# Mutating a nanobody against a RelE/ParE family toxin

The starting design is a 116-residue nanobody that sits mainly against the helices of its target, a type II toxin-antitoxin system RelE/ParE family toxin from Polynucleobacter.

Target sequence: MISKKLILLDFANRDADKIIKDTVCDYGLAASLKLIDELEKSLRRIGRYPKLGSLRIGQEISFDNLRSYALKKAPYIIFYLEHEEYIGVIRILHQKQDIPFWLENLG

Starting nanobody: EVQLVESGGGLVQAGGSLGLSCSASGLTISDYFMGWYRQAPGKQREFVARIYLDVVITYADTVKGRFTISRDNAKNTVYLQMNSLKPEDTAVYYCSSSRLAQPAYWGQGTLVTVSS

This is the structural model for those sequences.
């Protein structure tokens, strides 16, 4: 079983940084450590099983091949694209955010 | 190419202090989880301390209150200040860096010997 290389793109890294900082601010260090662990586990699962994420949101906004993976223990969704040699994580957004807006405003 | 180079190891008396440095090249430490691990003779490598975003700082229970991890982003360098050293702190100390869900980079290690 081979995990495909997974790369967090610039916007996704900034999303993760903000989410982690906000969690420390709002809920403390222990909550932030649990969130980091949940993010790590979810990203590793995506790397091992790239087709696990849903195509539904991508189809709704006409974003070809966009997959989404909802975290099990936190209200965040990982958005990614599977390429031949790697997986690119493009955004990590709260489930209540304006997802079409944030995916359309990629640089 | 990513390189992590530890320095500052040596011989120190029990109860003493020692500061370790890890200079990084080929990556920007502010983007990474930066950490220290150690391996005593005949034992498995164990976690010591980790820092991310200056607000996510964790320590192994065996070093809490005695060791402090910090970083200087301008120098691209991570530090481990070790106070109240004990003989059981004797180990090779390794610097590590990683991003979420990616393999870590490792330094070659620096030997710390704490004598009674």
């Amino acid at each position: 079983m081979i995990s495909k290389k997974l790369i967090l793109l610039d916007f996704a890294n900034r999303d993760a940084d903000k989410i982690i900082k906000d969690t420390v601010c709002d809920y403390g260090l222990a909550a932030s450590l649990k969130l980091i662990d949940e993010l790590e586990k979810s990203l590793r699962r995506i790397g091992r099983y790239p087709k696990l994420g849903s195509l539904r949101i991508g189809q709704e906004i006409s974003f070809d091949n966009l997959r989404s993976y909802a975290l099990k223990k936190a209200p965040y969704i990982i958005f990614y694209l599977e390429h031949e040699e790697y997986i690119g994580v493009i955004r990590i957004l709260h489930q209540k955010q304006d997802i079409p807006f944030w995916l359309e405003n990629l640089g | 190419e990513v390189q992590l180079v530890e320095s500052g190891g040596g011989l120190v008396q029990a109860g003493g202090s020692l500061g370790l440095s890890c200079s990084a090249s080929g990556l920007t430490i502010s983007d990474y989880f930066m950490g220290w691990y150690r391996q005593a003779p005949g034992k498995q490598r164990e976690f010591v301390a980790r820092i991310y975003l200056d607000v996510v700082i964790t320590y192994a229970d065996t070093v809490k209150g005695r060791f402090t991890i910090s970083r200087d982003n301008a120098k691209n360098t991570v530090y481990l200040q070790m106070n109240s050293l004990k003989p059981e702190d004797t180990a090779v100390y390794y610097c590590s860096s990683s991003r979420l869900a990616q393999p870590a980079y490792w330094g070659q290690g620096t030997l710390v010997t704490v004598s009674s």

The nanobody's CDR1 touches target I36, CDR2 covers a surface running from D17 to L33, and CDR3 reaches N13, E40, L43 and the strand carrying L6 and L8. Numbering is sequential along each chain, and mutations are always in the nanobody.

All structures, and all verdicts on whether binding improves, weakens or holds, are computed rather than measured. Each candidate is built on the running best and compared with it.

## L53G

Q: In CDR2, L53 rests against target D17, I20 and K21. What happens with glycine there?

A: The candidate comes out far behind in the prediction. No reliable pose emerges, probably because glycine has no side chain to cover I20.

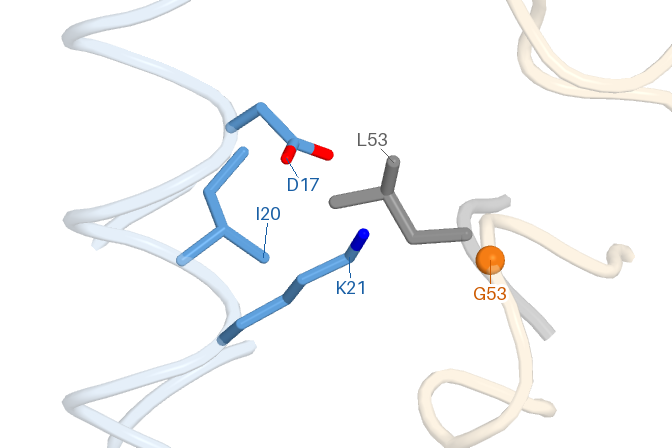
L53G beside target D17, I20 and K21, with the old side chain gray, the new one orange and target residues blue. Only one of the repeated predictions is pictured each time, with dashes for its possible hydrogen bonds; the discussion ignores those that don't recur across predictions.

## A101V

Q: CDR3's A101 touches target L43 and hydrogen-bonds through its backbone to E40. How does valine fare?

A: It comes out behind in the prediction. The L43 contact survives but the hydrogen bond goes, suggesting that the branched side chain displaces the backbone.

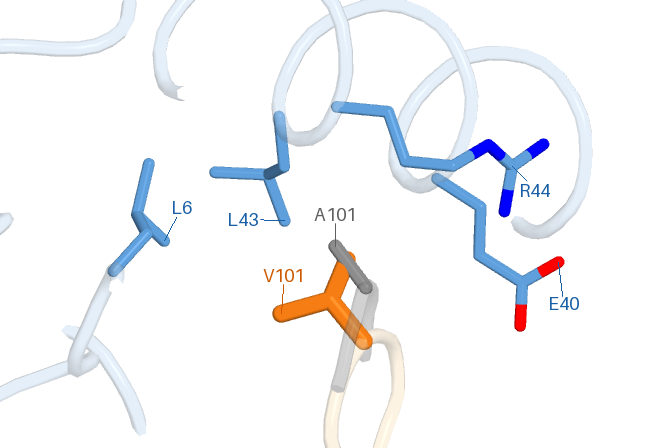
A101V with target L6, E40, L43 and R44.

## L53F

Q: What if L53, lying against target D17, I20 and K21, becomes phenylalanine?

A: The prediction puts it behind. The ring meets D17 and K21 but misses I20, so shape seems to matter as well as hydrophobicity.

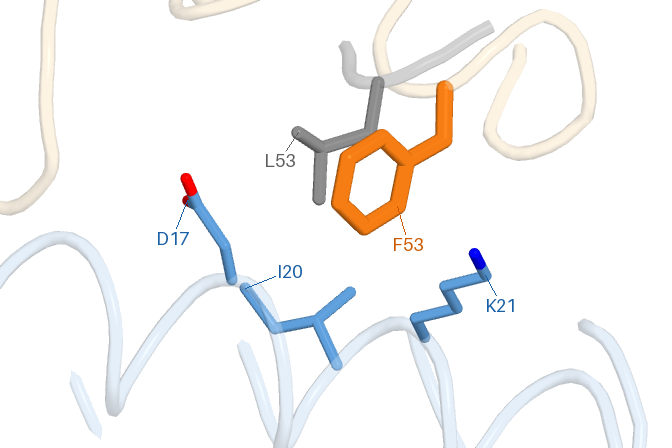
L53F with target D17, I20 and K21.

## Y52E, L53T, I57Y and R99F

Q: Y52 hydrogen-bonds to target D17 and shares I20 with L53, while I57 grazes L29 and R99 meets N13. How do these mutations fare together?

A: They come out far behind in the prediction, without a credible pose. Glutamate near acidic D17 may be repelled, though no mutation is isolated.

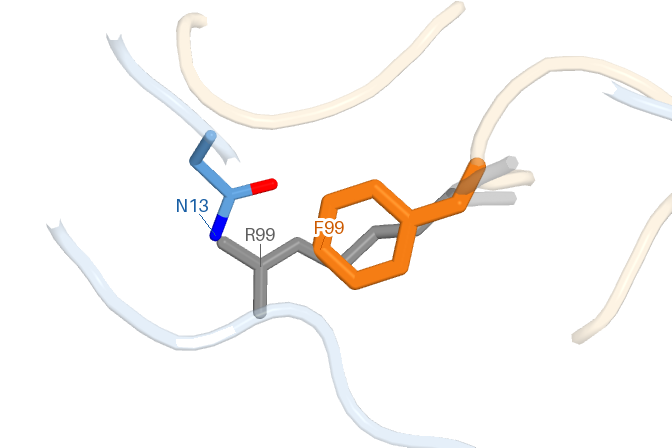
R99F near target N13, overlaid on the earlier pose.

## F33Y, L100Y, A101W and Q102F

Q: F33 touches target I36, L100 meets L8, E40 and L43, and A101 and Q102 hydrogen-bond to E40 and L6, respectively. What do these aromatic replacements do?

A: In the prediction, they fall far behind. The complex cannot be placed confidently, perhaps because consecutive rings crowd CDR3.

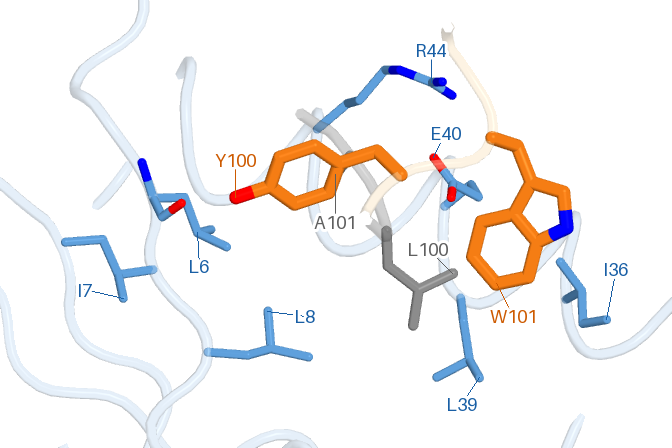
L100Y and A101W near target L8, I36 and E40, overlaid on the earlier pose.

## Y52H, R99N, L100R and A101W

Q: Y52 contacts target D17 and I20, R99 contacts N13, and L100 and A101 share E40 and L43. What follows from replacing them?

A: This candidate comes out far behind in the prediction, its pose unresolved. Charge among hydrophobic residues at 100, or bulk at 101, could be responsible.

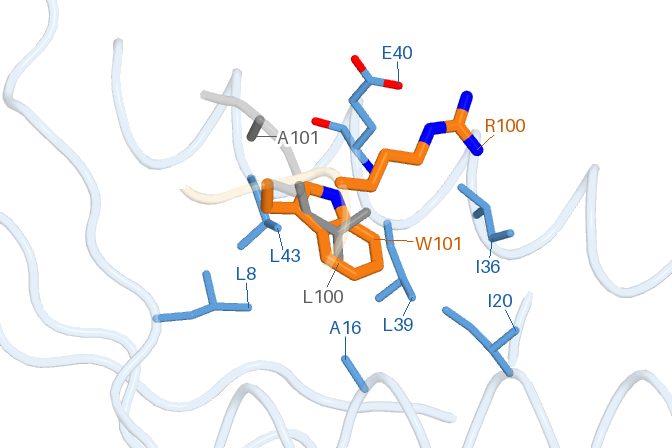
L100R and A101W with target L8, I36, E40 and L43.

## I29V, D31S, S98K and L100F

Q: I29 and D31 in CDR1 and S98 in CDR3 make no lasting target contact, while L100 meets L8, E40 and L43. How does this set compare?

A: It comes out ahead in the prediction and becomes the running best, carrying all four mutations forward. K98 forms a salt bridge with target E40, and F100 nestles against A16, I36, L39, E40 and L43. V29 and S31 stay out of contact. Charge pairing and broader hydrophobic coverage plausibly help, but their shares cannot be separated.

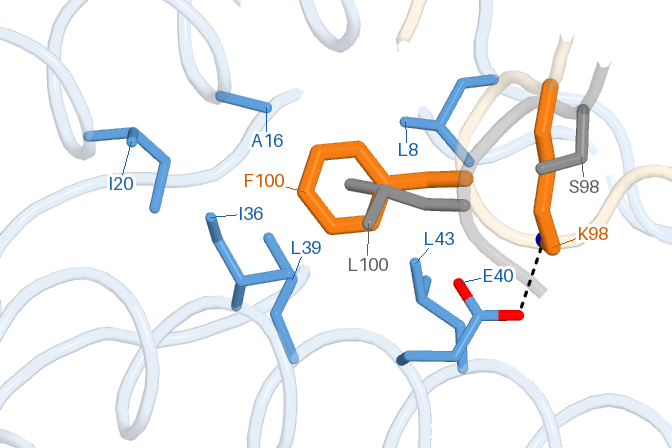
L100F and S98K with target A16, I36, L39, E40 and L43.

## L53Q

Q: Target D17 and K21 flank I20 in the patch under L53. How does polar glutamine do there?

A: It lands behind in the prediction. Q53 only brushes D17, while the nanobody's F100 trades target A16 for I20. As with glycine and phenylalanine, losing leucine's fit against I20 is the likely cost.

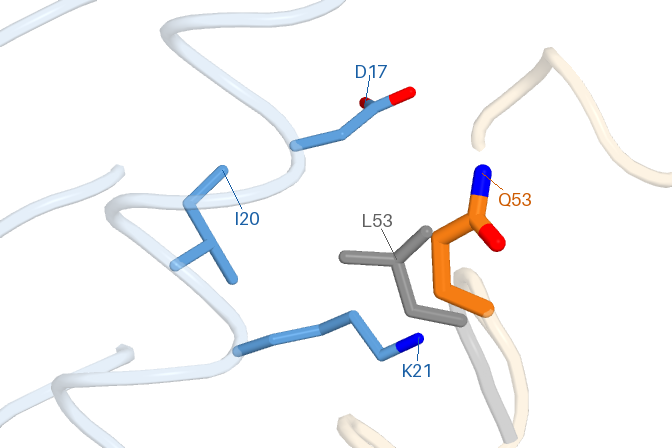
L53Q with target D17, I20 and K21.

## F33V, L53I, V56T and F100Y

Q: F33, V56 and F100 all touch target I36, and L53 covers I20. What comes of changing them together?

A: The prediction leaves this candidate far behind, with no dependable pose. A smaller side chain and added hydroxyls may spoil the hydrophobic packing around I36.

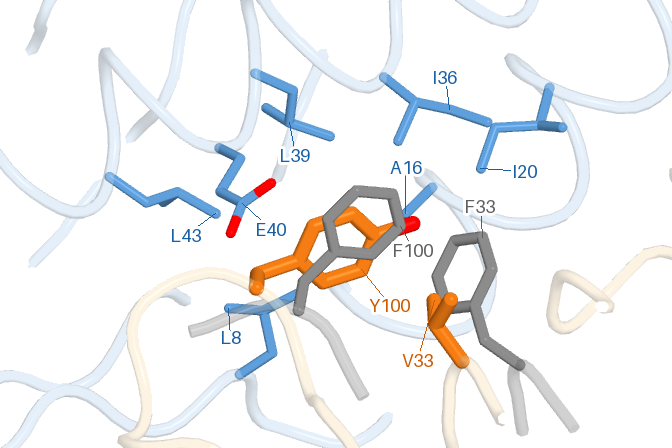
F100Y and F33V with target I20, I36, L39 and L43.

## Q102V

Q: CDR3's Q102 hydrogen-bonds to the backbone of target L6. What does valine do?

A: It comes out far behind in the prediction. V102 merely skims L6, and A101 loses its bond to target E40, although R99 gains one to N13. Glutamine's amide may help hold the loop in position.

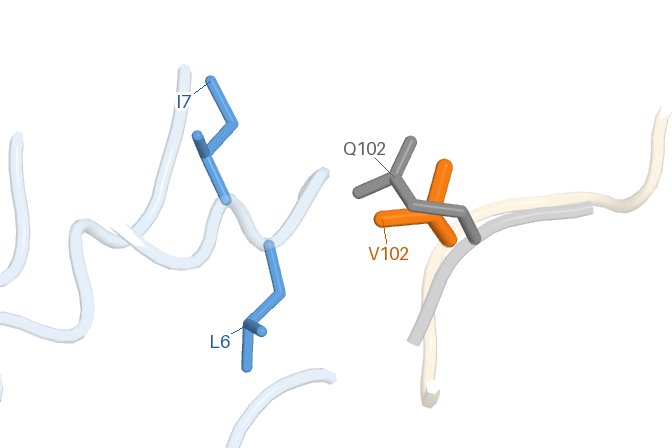
Q102V with target L6 and I7.

## Y52R, V55P, T58L and F100Y

Q: Y52 now contacts target D17, I20 and I36, V55 meets V24, T58 meets L33, and F100 lies against L39 and its neighbors. How does this combination fare?

A: Far behind is where it lands in the prediction. No convincing pose appears; proline might distort CDR2, but the cause remains open.

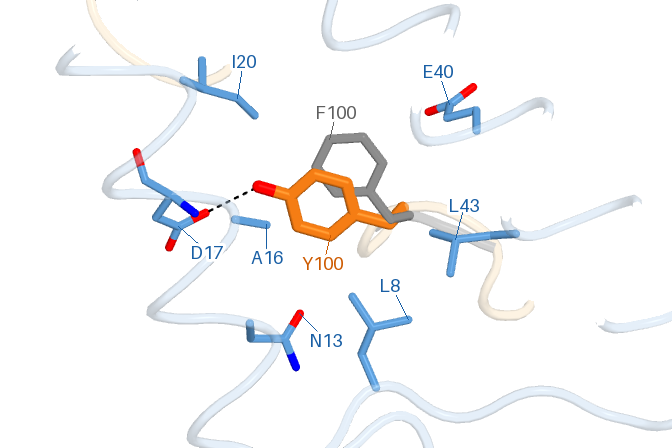
F100Y with target L8, A16, I20, E40 and L43.

## F33L

Q: F33 in CDR1 leans on target I36. What happens with leucine?

A: The candidate comes out behind in the prediction. L33 of the nanobody makes no lasting contact, apparently lacking the ring's reach. R99 gains a hydrogen bond to target N13 and a salt bridge with D17, which do not compensate.

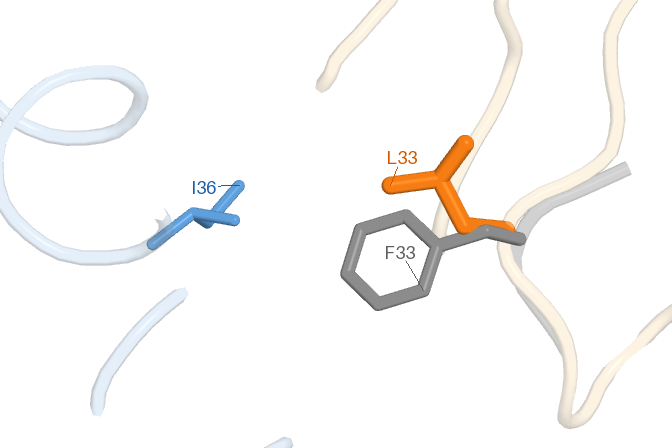
F33L with target I36.

## V55I, T58S, K98S and Q102I

Q: V55 and T58 touch target V24 and L33, K98 pairs with E40, and Q102 bonds to L6. What results from these substitutions?

A: They finish far behind in the prediction, lacking a trustworthy pose. Removing both lysine's charge and glutamine's amide may unsettle CDR3, though the CDR2 mutations could contribute.

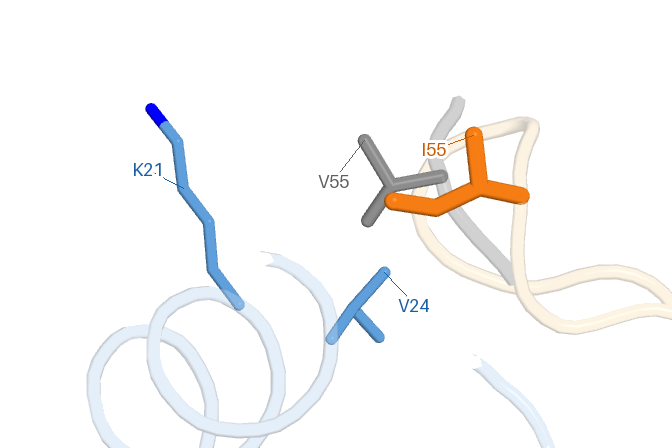
V55I with target K21 and V24.

## I57V

Q: CDR2's I57 only grazes target L29. How does the shorter valine compare?

A: It comes out about level in the prediction, and the running best keeps I57. Valine grazes L29 too, so the missing carbon seems to contribute little.

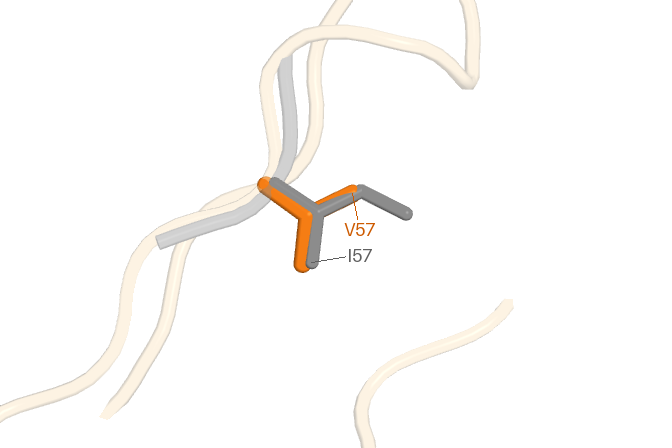
I57V, with no target residue close enough to draw.

## V56D

Q: CDR2's V56 sits against target L29 and I36. What does aspartate do there?

A: In the prediction it drops far behind, and no reliable pose is found. Burying a charge against hydrophobic side chains probably costs water contacts with nothing in return.

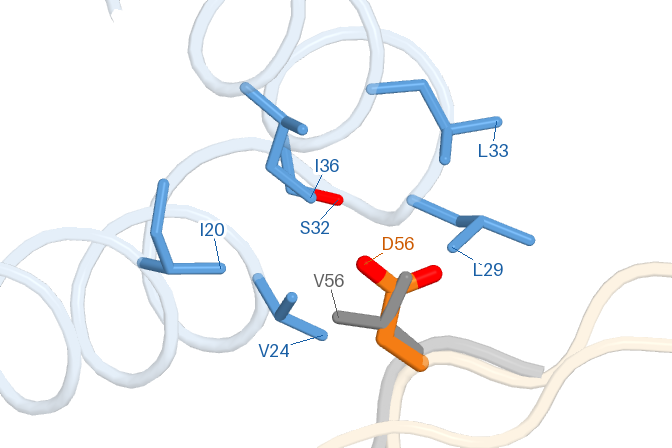
V56D near target L29, L33 and I36, overlaid on the earlier pose.

## F33V, I57V, F100S and A101D

Q: F33 and F100 share target I36, I57 skims L29, and A101 bonds to E40. How do these replacements fare?

A: They come out far behind in the prediction, with the pose uncertain. I57V was neutral alone, so the lost rings or an aspartate beside acidic E40 are likelier causes.

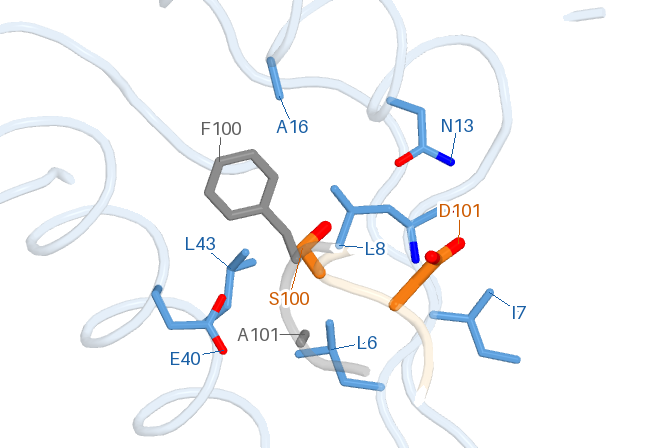
F100S and A101D near target L8, A16, E40 and L43, overlaid on the earlier pose.

## A101G

Q: A101 touches target L43 and bonds through its backbone to E40. What happens without its methyl group?

A: Glycine comes out ahead in the prediction and joins the running best. It gives up L43 but keeps the hydrogen bond. Since valine lost that bond, a small, flexible residue may let the backbone settle more comfortably against E40.

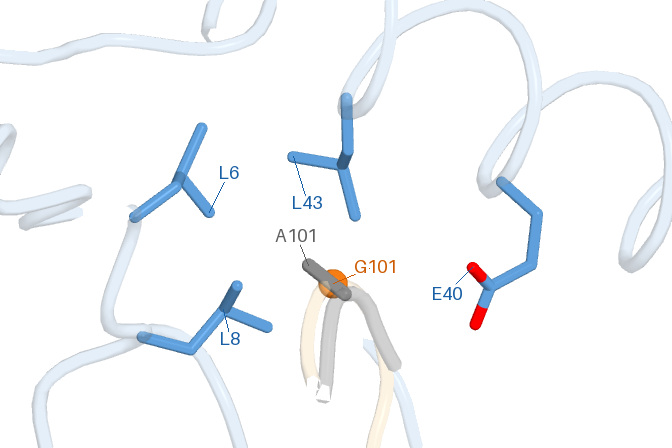
A101G with target L6, L8, E40 and L43.

## The resulting design

The overall best carries I29V, D31S, S98K, L100F and A101G. It comes out far ahead of the start in the prediction, with moderate confidence in its modelled interface.

Final sequence: EVQLVESGGGLVQAGGSLGLSCSASGLTVSSYFMGWYRQAPGKQREFVARIYLDVVITYADTVKGRFTISRDNAKNTVYLQMNSLKPEDTAVYYCSSKRFGQPAYWGQGTLVTVSS

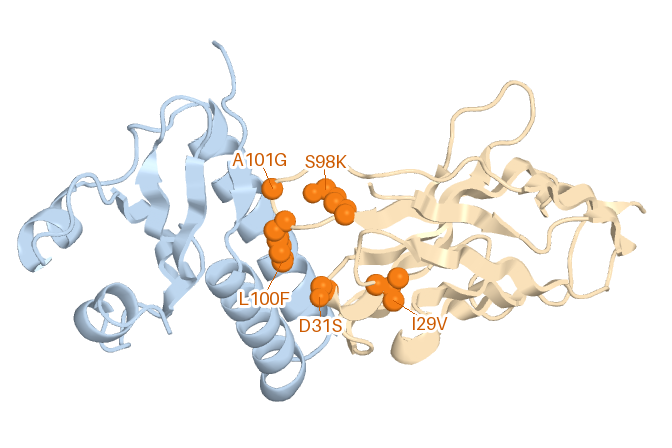
The whole final complex, target pale blue and nanobody pale orange, with side chains that differ from the start as orange spheres.

## What this target wants from a binder

The predictions favor well-fitted hydrophobic side chains over the target's helices: leucine at nanobody position 53 against I20, phenylalanine at 33 against I36, and valine at 56 against L29 and I36. Y52 adds a hydrogen bond to target D17. V55, T58 and R99 also make contact, but were never changed alone.

In CDR3, they favor F100 in the hydrophobic patch around target L39 and L43 and K98 opposite E40, though these arrived together. Position 101 does best as glycine, its backbone bonded to E40. Glutamine is preferred to valine at 102, although its bond to target L6 is not evident in the final model.

The predictions argue against charge at 56, bulk at 101, shrinking F33, and swapping L53 for glycine, phenylalanine or glutamine. Every candidate that replaced several established contacts at once fell far behind.